Biochemist: The target is the flagellar assembly factor FliW from Eubacteriales: MQISTKFFGDIIIQEENIIYFNEGIPGLDEYKRFVILDIEDTNLKCLQSIDEREIAFLIINPWDYFKDYEIELTDEEVNYLGIKDYKDVIVYNVVTVRKDKITVNLLAPIVININNMNAKQIILNEKKYNIRQEIPCLF

The starting nanobody, numbered sequentially along its chain, is: QLQLVESGGGLVQAGGSMRLSCAASRNIEFTATGWHRQAPGKQRELVAKISFDFTYYADSVKGRFTISRDNTKNTVYLQMNSLKVEDTAVYYCAAWNQKTKTYYWGQGTQVTVSS

Predicted structure:
């Protein structure tokens, strides 16, 4: 199917790659269908709404920058996402580009079950993780 | 594979201005892209770079050169003002490949500043 994207114009996606946020993303609960797009030659990916071109987020694999990053899912979160084996879980964190820095929301990872393509942005109980954790400028 | 093509070089009088362009074969909005230069008999040196909205300039060009990007044209520009004879060099566009930790290079464009 063809979709409009924020950064890459119109592209063709496969329906099996659609990721479902059944409750939406906090603050944007009407947008439930997303695709993850690679950004060539970078550690970045784009989480793109398939329904609205302007709804897109830059995301990273947190272990590219934070080797000791840990997430613990509650039993409710595990059941909600249908997780049976943690090898089927993918984690991304949203990045924000500011004038002179790039920050990562480590408190609220996006968790995806690749078996059913269900996803949720969760809020960790860990008090040590920052919503605006700085990372080195890309270069 | 990313291709980079420079244009806009040539001969200019000292104190003059020139704009270089680097056309990329795909979107470079999130790719660190910049300009290096190599004067005769010298090593290639970084002049300016842009990544997202971050810019960096070598001390020798600060205040005189401005890097910018037009994402609709996949093009990076180097506006060079108050040119000096020591700015004479071949100017190369370069883009960083974070996956391989290497640069893509353009073919270069000659800039010659005469007194």
């Amino acid at each position: 199917m063809q979709i409009s994207t924020k950064f890459f114009g119109d592209i063709i996606i496969q329906e099996e790659n659609i990721i479902y946020f059944n409750e939406g993303i906090p603050g944007l609960d009407e947008y439930k269908r997303f695709v993850i797009l690679d950004i060539e030659d970078t550690n970045l990916k784009c989480l793109q709404s398939i329904d609205e071109r302007e709804i897109a987020f830059l995301i990273i694999n947190p272990w590219d920058y934070f080797k000791d990053y840990e997430i613990e899912l509650t039993d409710e979160e595990v059941n909600y996402l249908g997780i049976k084996d943690y090898k089927d879980v993918i984690v991304y964190n949203v990045v924000t580009v500011r004038k002179d820095k790039i920050t990562v929301n480590l408190l609220a990872p996006i968790v995806i079950n690749i078996n059913n393509m269900n996803a949720k942005q969760i809020i960790l109980n860990e008090k040590k993780y920052n919503i605006r954790q700085e990372i080195p400028c890309l270069f | 594979q990313l291709q980079l093509v420079e244009s806009g070089g040539g001969l200019v009088q000292a104190g003059g201005s020139m704009r270089l362009s680097c056309a990329a074969s795909r979107n470079i909005e999130f790719t660190a892209t910049g300009w290096h230069r190599q004067a005769p008999g010298k090593q290639r040196e970084l002049v300016a770079k842009i990544s997202f909205d971050f810019t960096y300039y070598a001390d020798s060009v600060k205040g005189r050169f401005t890097i910018s990007r037009d994402n609709t044209k996949n093009t990076v520009y180097l506006q060079m003002n108050s040119l000096k004879v020591e700015d004479t060099a071949v100017y190369y566009c370069a883009a960083w490949n974070q996956k391989t930790k290497t640069y893509y290079w353009g073919q270069g464009t000659q800039v010659t500043v005469s007194s």

Structural biologist: All structures and outcomes here come from computed predictions of the interface, not from measurements.

Biochemist: What does Arg26Ser + Phe54Gln do to the binder?

Structural biologist: This variant is predicted to bind worse than the starting design. In CDR1, Arg26 forms salt bridges with target Glu40 and Asp41, while Phe54 in CDR2 rests against target Lys99, Asp100, Lys101 and Cys137. The variant cannot be placed reliably on FliW, and either replacement could be responsible.

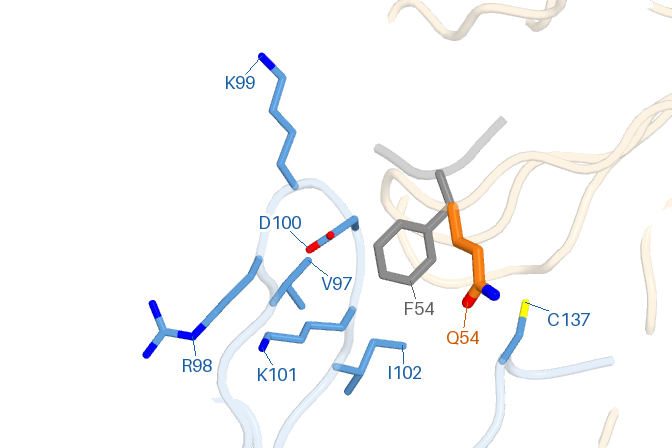
Phe54Gln is shown with target Val97 through Ile102 and Cys137, with the old side chain gray, the new one orange and target residues blue. In every panel, a dashed line is a polar contact in that particular model; a bond that most other predictions lack is treated as absent in the text.

Biochemist: What about Phe30Leu in CDR1?

Structural biologist: It is computed to be unfavorable. Phe30 sits against a hydrophobic patch made of target Phe7, Ile39, Leu44 and Leu58. Leucine is also hydrophobic but may be too small to cover it, although the variant's pose is too uncertain to tell.

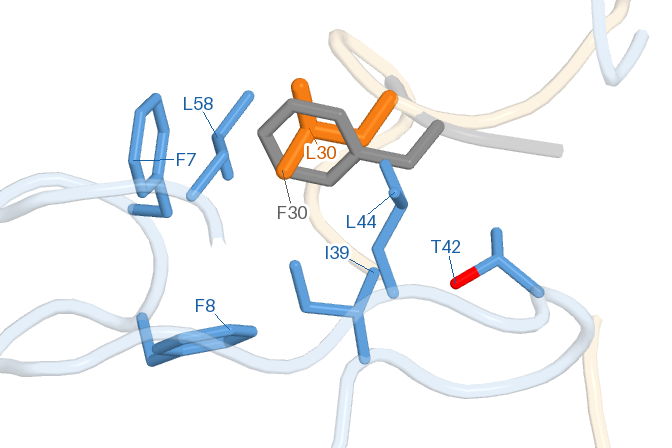
Phe30Leu is shown with target Phe7, Phe8, Ile39, Thr42, Leu44 and Leu58.

Biochemist: And Phe30Tyr?

Structural biologist: That too is predicted to bind worse than the start. Tyrosine keeps the ring but adds a hydroxyl, which may be costly to bury among nonpolar side chains. No dependable pose emerges to check that inference.

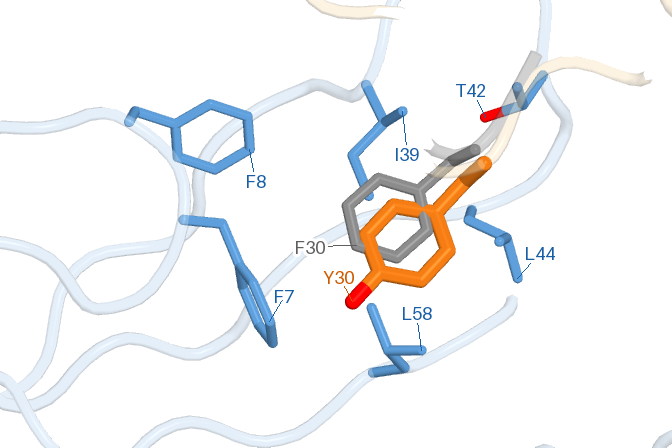
Phe30Tyr appears beside target Phe7, Phe8, Ile39, Thr42, Leu44 and Leu58.

Biochemist: How does Arg26Asn fare?

Structural biologist: The replacement is computed to be unfavorable. Asparagine is short and neutral, so it cannot reproduce arginine's salt bridges to target Glu40 and Asp41. Its own contacts are uncertain, but the result suggests that this acidic stretch suits a long, positive side chain.

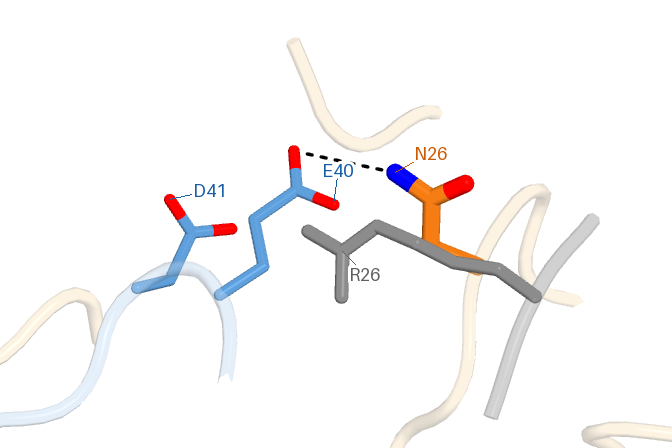
Arg26Asn is drawn with target Glu40 and Asp41.

Biochemist: What happens with Phe54Leu?

Structural biologist: It is predicted to bind about as well as the starting design, which remains the incumbent. Leucine keeps the contacts with target Lys99, Asp100 and Cys137, and trades Lys101 for Phe139. An aromatic ring seems dispensable here.

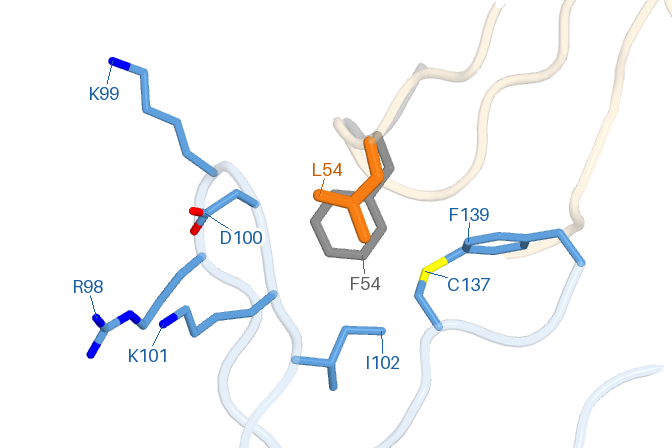
Phe54Leu is shown with target Arg98 through Ile102, Cys137 and Phe139.

Biochemist: And Tyr56Asp, also in CDR2?

Structural biologist: This variant is predicted to bind better and becomes the incumbent. Neither tyrosine nor aspartate makes a consistent contact with FliW. Elsewhere, binder Gln98 now lies against target Asn43 and hydrogen-bonds to its backbone, while binder Glu29 loses contact with target Phe7. The effect may be indirect, since nothing at position 56 explains it.

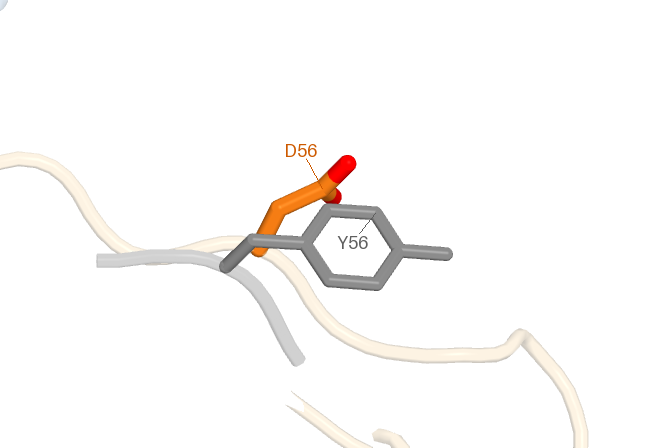
Tyr56Asp is shown with no target residue close enough to draw.

Biochemist: With Asp56 in place, what does Phe54Ile do?

Structural biologist: It is computed to be favorable, so Ile54 is carried forward too. In the Asp56 design, Phe54 touches target Asp100 and Cys137; isoleucine keeps those and also reaches Lys101. Since leucine makes little difference in the starting background, isoleucine's branching close to the backbone may matter more than hydrophobicity alone.

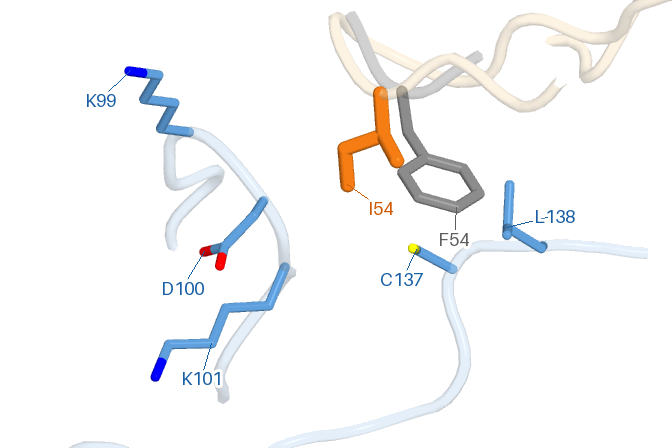
Phe54Ile appears with target Lys99, Asp100, Lys101, Cys137 and Leu138.

Biochemist: What about Phe30Lys + Ser51Arg?

Structural biologist: The pair is predicted to bind far worse than the incumbent. Lysine puts a charge where Phe30 meets the hydrophobic patch, and bulky arginine replaces a CDR2 serine that hydrogen-bonds to the backbone of target Cys137. Either could be disruptive, but their effects cannot be separated, and the variant has no trustworthy pose.

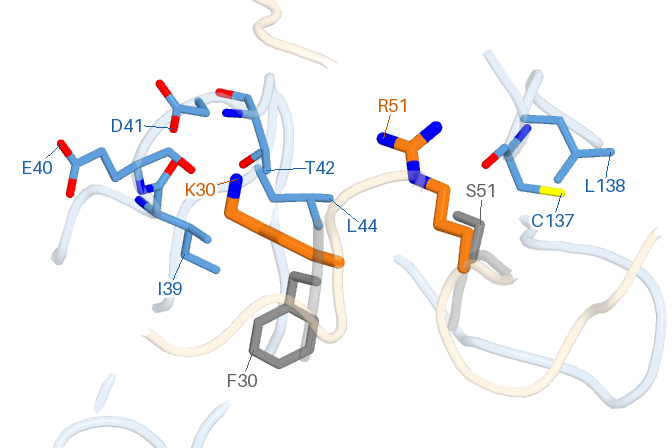
Phe30Lys + Ser51Arg is laid onto the earlier design's pose, with target Ile39 through Thr42, Leu44, Cys137 and Leu138.

Biochemist: How does Ile54Asn compare?

Structural biologist: It is computed to be unfavorable. Asparagine still meets target Asp100 and Cys137 but loses Lys101, and a hydrogen bond gained between binder Asn27 and the backbone of target Phe7 does not compensate. A polar amide probably fits this surface less well than isoleucine's hydrocarbon.

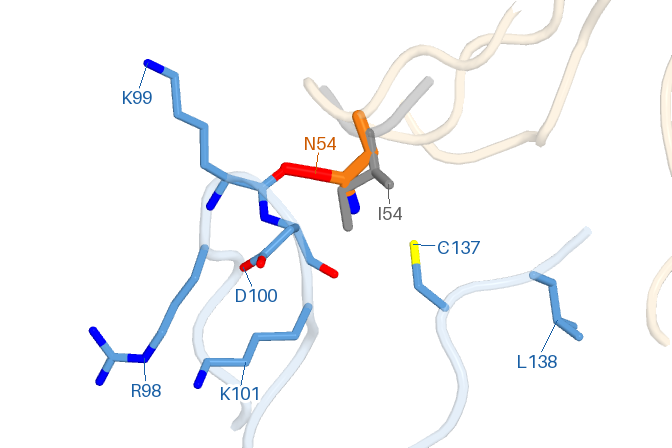
Ile54Asn is drawn with target Arg98 through Lys101, Cys137 and Leu138.

Biochemist: In CDR3, what does Tyr104Asn do?

Structural biologist: Predicted binding is essentially unchanged, and the incumbent keeps Tyr104. The tyrosine lies against target Asp41 and hydrogen-bonds to it, whereas asparagine only grazes that residue. Those interactions appear dispensable in this background.

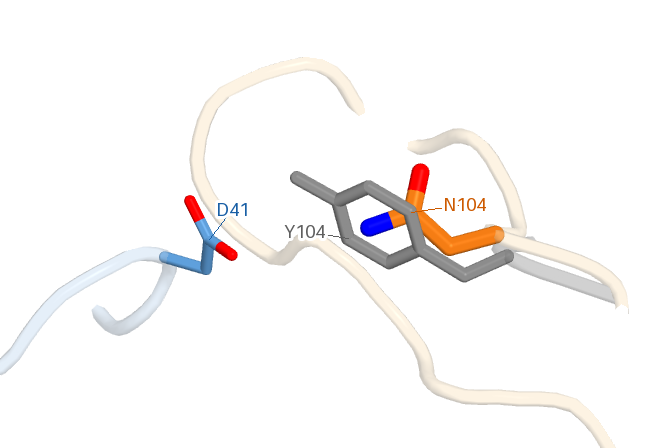
Tyr104Asn is shown beside target Asp41.

Biochemist: And Thr31Leu + Gln98Glu?

Structural biologist: Together they are computed to be favorable, and both join Ile54 and Asp56 in the incumbent. In CDR1, Thr31 hardly reaches target Glu40, whereas Leu31 settles against Asp41. In CDR3, Glu98 preserves glutamine's backbone-to-backbone hydrogen bond with target Asp41 and its contacts with Thr42 and Asn43. It exchanges hydrogen bonds to target Tyr65 and the Asn43 backbone for one to the Asn43 side chain.

Other contacts appear too: binder Phe30 with target Phe8, binder Ser51 with target Cys137, and binder Phe52 with target Leu58. That suggests a snugger overall fit, though neither replacement can be credited alone.

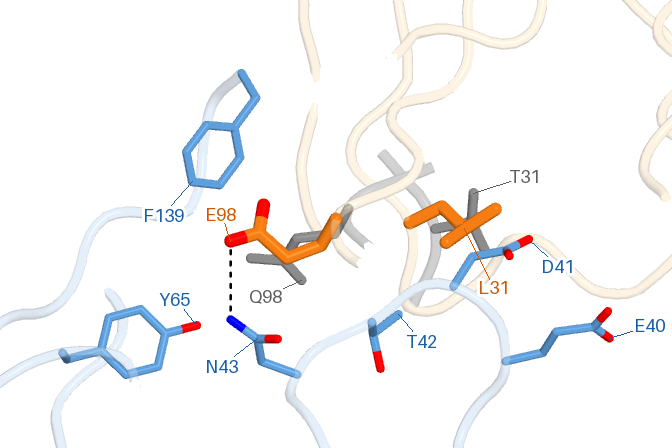
Thr31Leu + Gln98Glu is shown with target Glu40 through Asn43, Tyr65 and Phe139.

Biochemist: What comes of Asn27Ile in CDR1?

Structural biologist: The variant is predicted to bind worse. Asn27 only brushes target Phe7, while isoleucine nestles against Phe7 and Phe8. However, the contacts just gained by binder Phe30, Ser51 and Phe52 disappear, so the local gain may come at the expense of the wider fit.

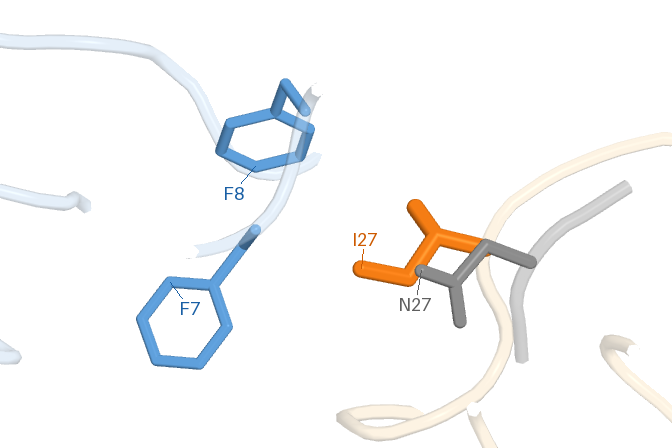
Asn27Ile appears with target Phe7 and Phe8.

Biochemist: What about Tyr104Lys?

Structural biologist: It is computed to be unfavorable. Tyrosine's hydrogen bond and packing with target Asp41 are lost, and lysine finds no lasting partner despite its complementary charge. Asparagine gives up much the same interactions without penalty in an earlier background, so the lost contacts do not fully explain this.

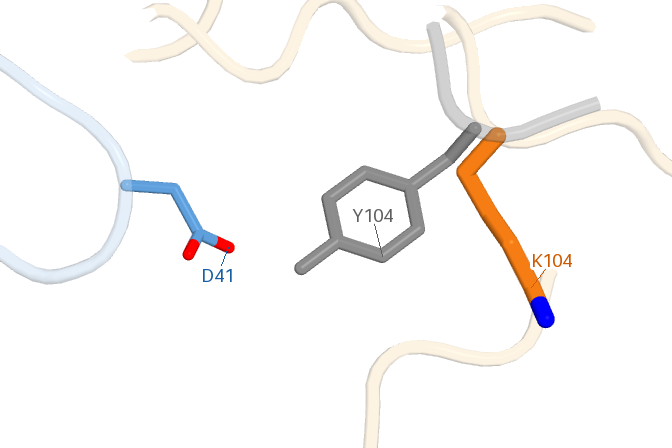
Tyr104Lys is drawn beside target Asp41.

Biochemist: How does Phe30Thr fare?

Structural biologist: This one is predicted to bind far worse. Phe30 spans target Phe7, Phe8, Ile39, Leu44 and Leu58, of which threonine reaches only Ile39. Binder Ser51 also stops packing against target Cys137. A small, polar side chain probably leaves most of the hydrophobic patch uncovered.

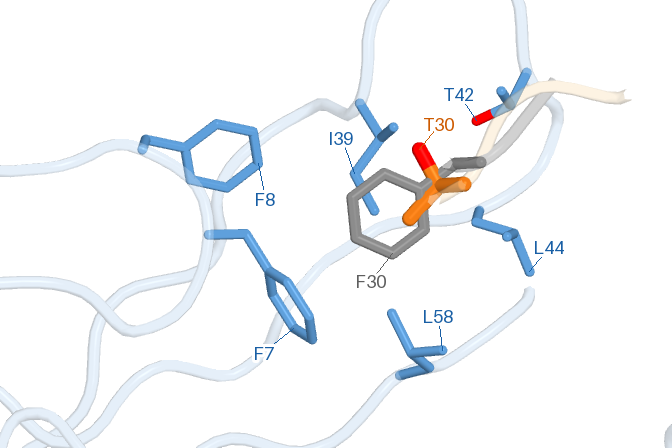
Phe30Thr is shown with target Phe7, Phe8, Ile39, Thr42, Leu44 and Leu58.

Biochemist: And Ala32Ser, in the same loop?

Structural biologist: The replacement is computed to be unfavorable. Alanine's methyl group touches target Phe139, while serine instead hydrogen-bonds to the backbone of target Leu138. Binder Tyr103 also loses its packing against Phe139 and its hydrogen bond to that residue's backbone. The new bond apparently does not repay what is lost there.

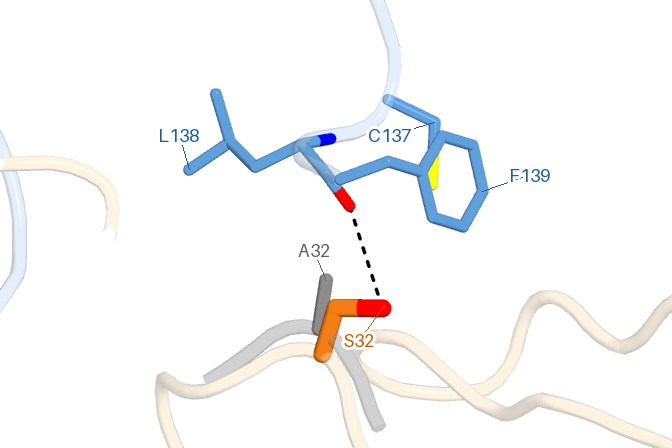
Ala32Ser appears with target Cys137, Leu138 and Phe139.

Biochemist: What does Phe30Ile + Asn97Glu do?

Structural biologist: It is predicted to bind far worse than the incumbent. It removes the ring from the hydrophobic patch and puts a negative charge in CDR3, where Asn97 touches and hydrogen-bonds to target Asp41. Poorer packing and repulsion from that aspartate are both plausible, but the variant's placement is uncertain and neither replacement is isolated.

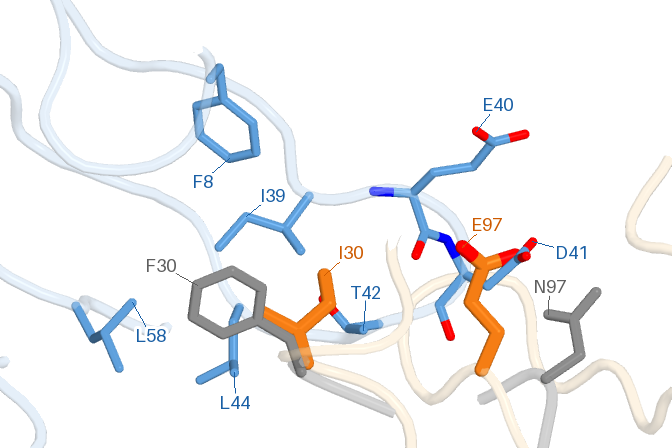
Phe30Ile + Asn97Glu is laid onto the earlier design's pose, with target Phe8, Ile39 through Thr42, Leu44 and Leu58.

Biochemist: What about Phe52Glu in CDR2?

Structural biologist: That is computed to be strongly unfavorable. Phe52 lies against target Leu58, Val97 and Ile102, whose nonpolar side chains offer a carboxylate no partner. Losing the ring and burying a charge would probably both be costly, although there is no reliable pose to inspect.

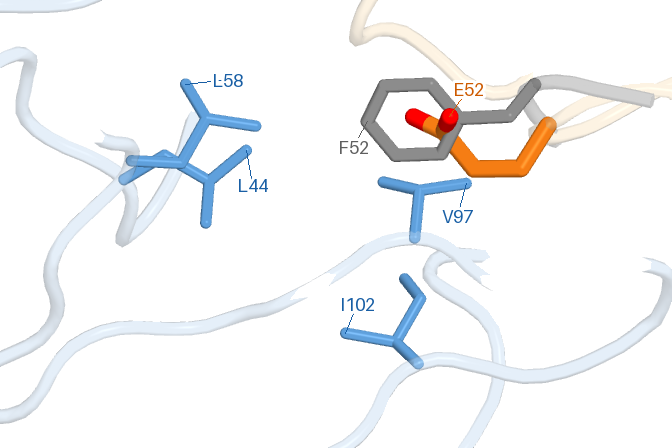
Phe52Glu is drawn with target Leu44, Leu58, Val97 and Ile102.

Biochemist: Which design comes out best overall?

Structural biologist: The one carrying Thr31Leu + Phe54Ile + Tyr56Asp + Gln98Glu, which is predicted to bind far better than the start and has a confidently modelled interface.

Its sequence is: QLQLVESGGGLVQAGGSMRLSCAASRNIEFLATGWHRQAPGKQRELVAKISFDITDYADSVKGRFTISRDNTKNTVYLQMNSLKVEDTAVYYCAAWNEKTKTYYWGQGTQVTVSS

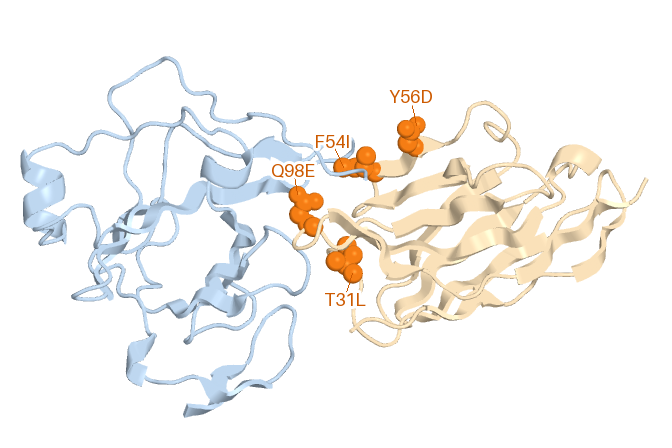
The whole final complex shows the target in pale blue and the binder in pale orange, with side chains that differ from the start as orange spheres.

Biochemist: So what does FliW want from a binder?

Structural biologist: The predictions favor phenylalanine at binder positions 30 and 52, covering the hydrophobic surface around target Leu58. Position 30 looks especially selective, since even leucine and tyrosine fall short. They also favor isoleucine at 54, beside target Asp100 and Cys137, and a small nonpolar alanine at 32, which meets target Phe139 alongside binder Trp96 and Tyr103.

Around target Glu40 and Asp41, the favored design has a positive Arg26, a neutral hydrogen-bonding Asn97 and the backbone of Glu98. Leu31 and Glu98 are supported only as a pair, and Asp56 is favored without any steady contact of its own.

The predictions argue against small or polar side chains at 30, an acid at 52, polar replacements at 32 and 54, removing the charge at 26, and lysine at 104. They also disfavor new local contacts that come with losses across the rest of the interface, as with binder Ile27 and Ser32.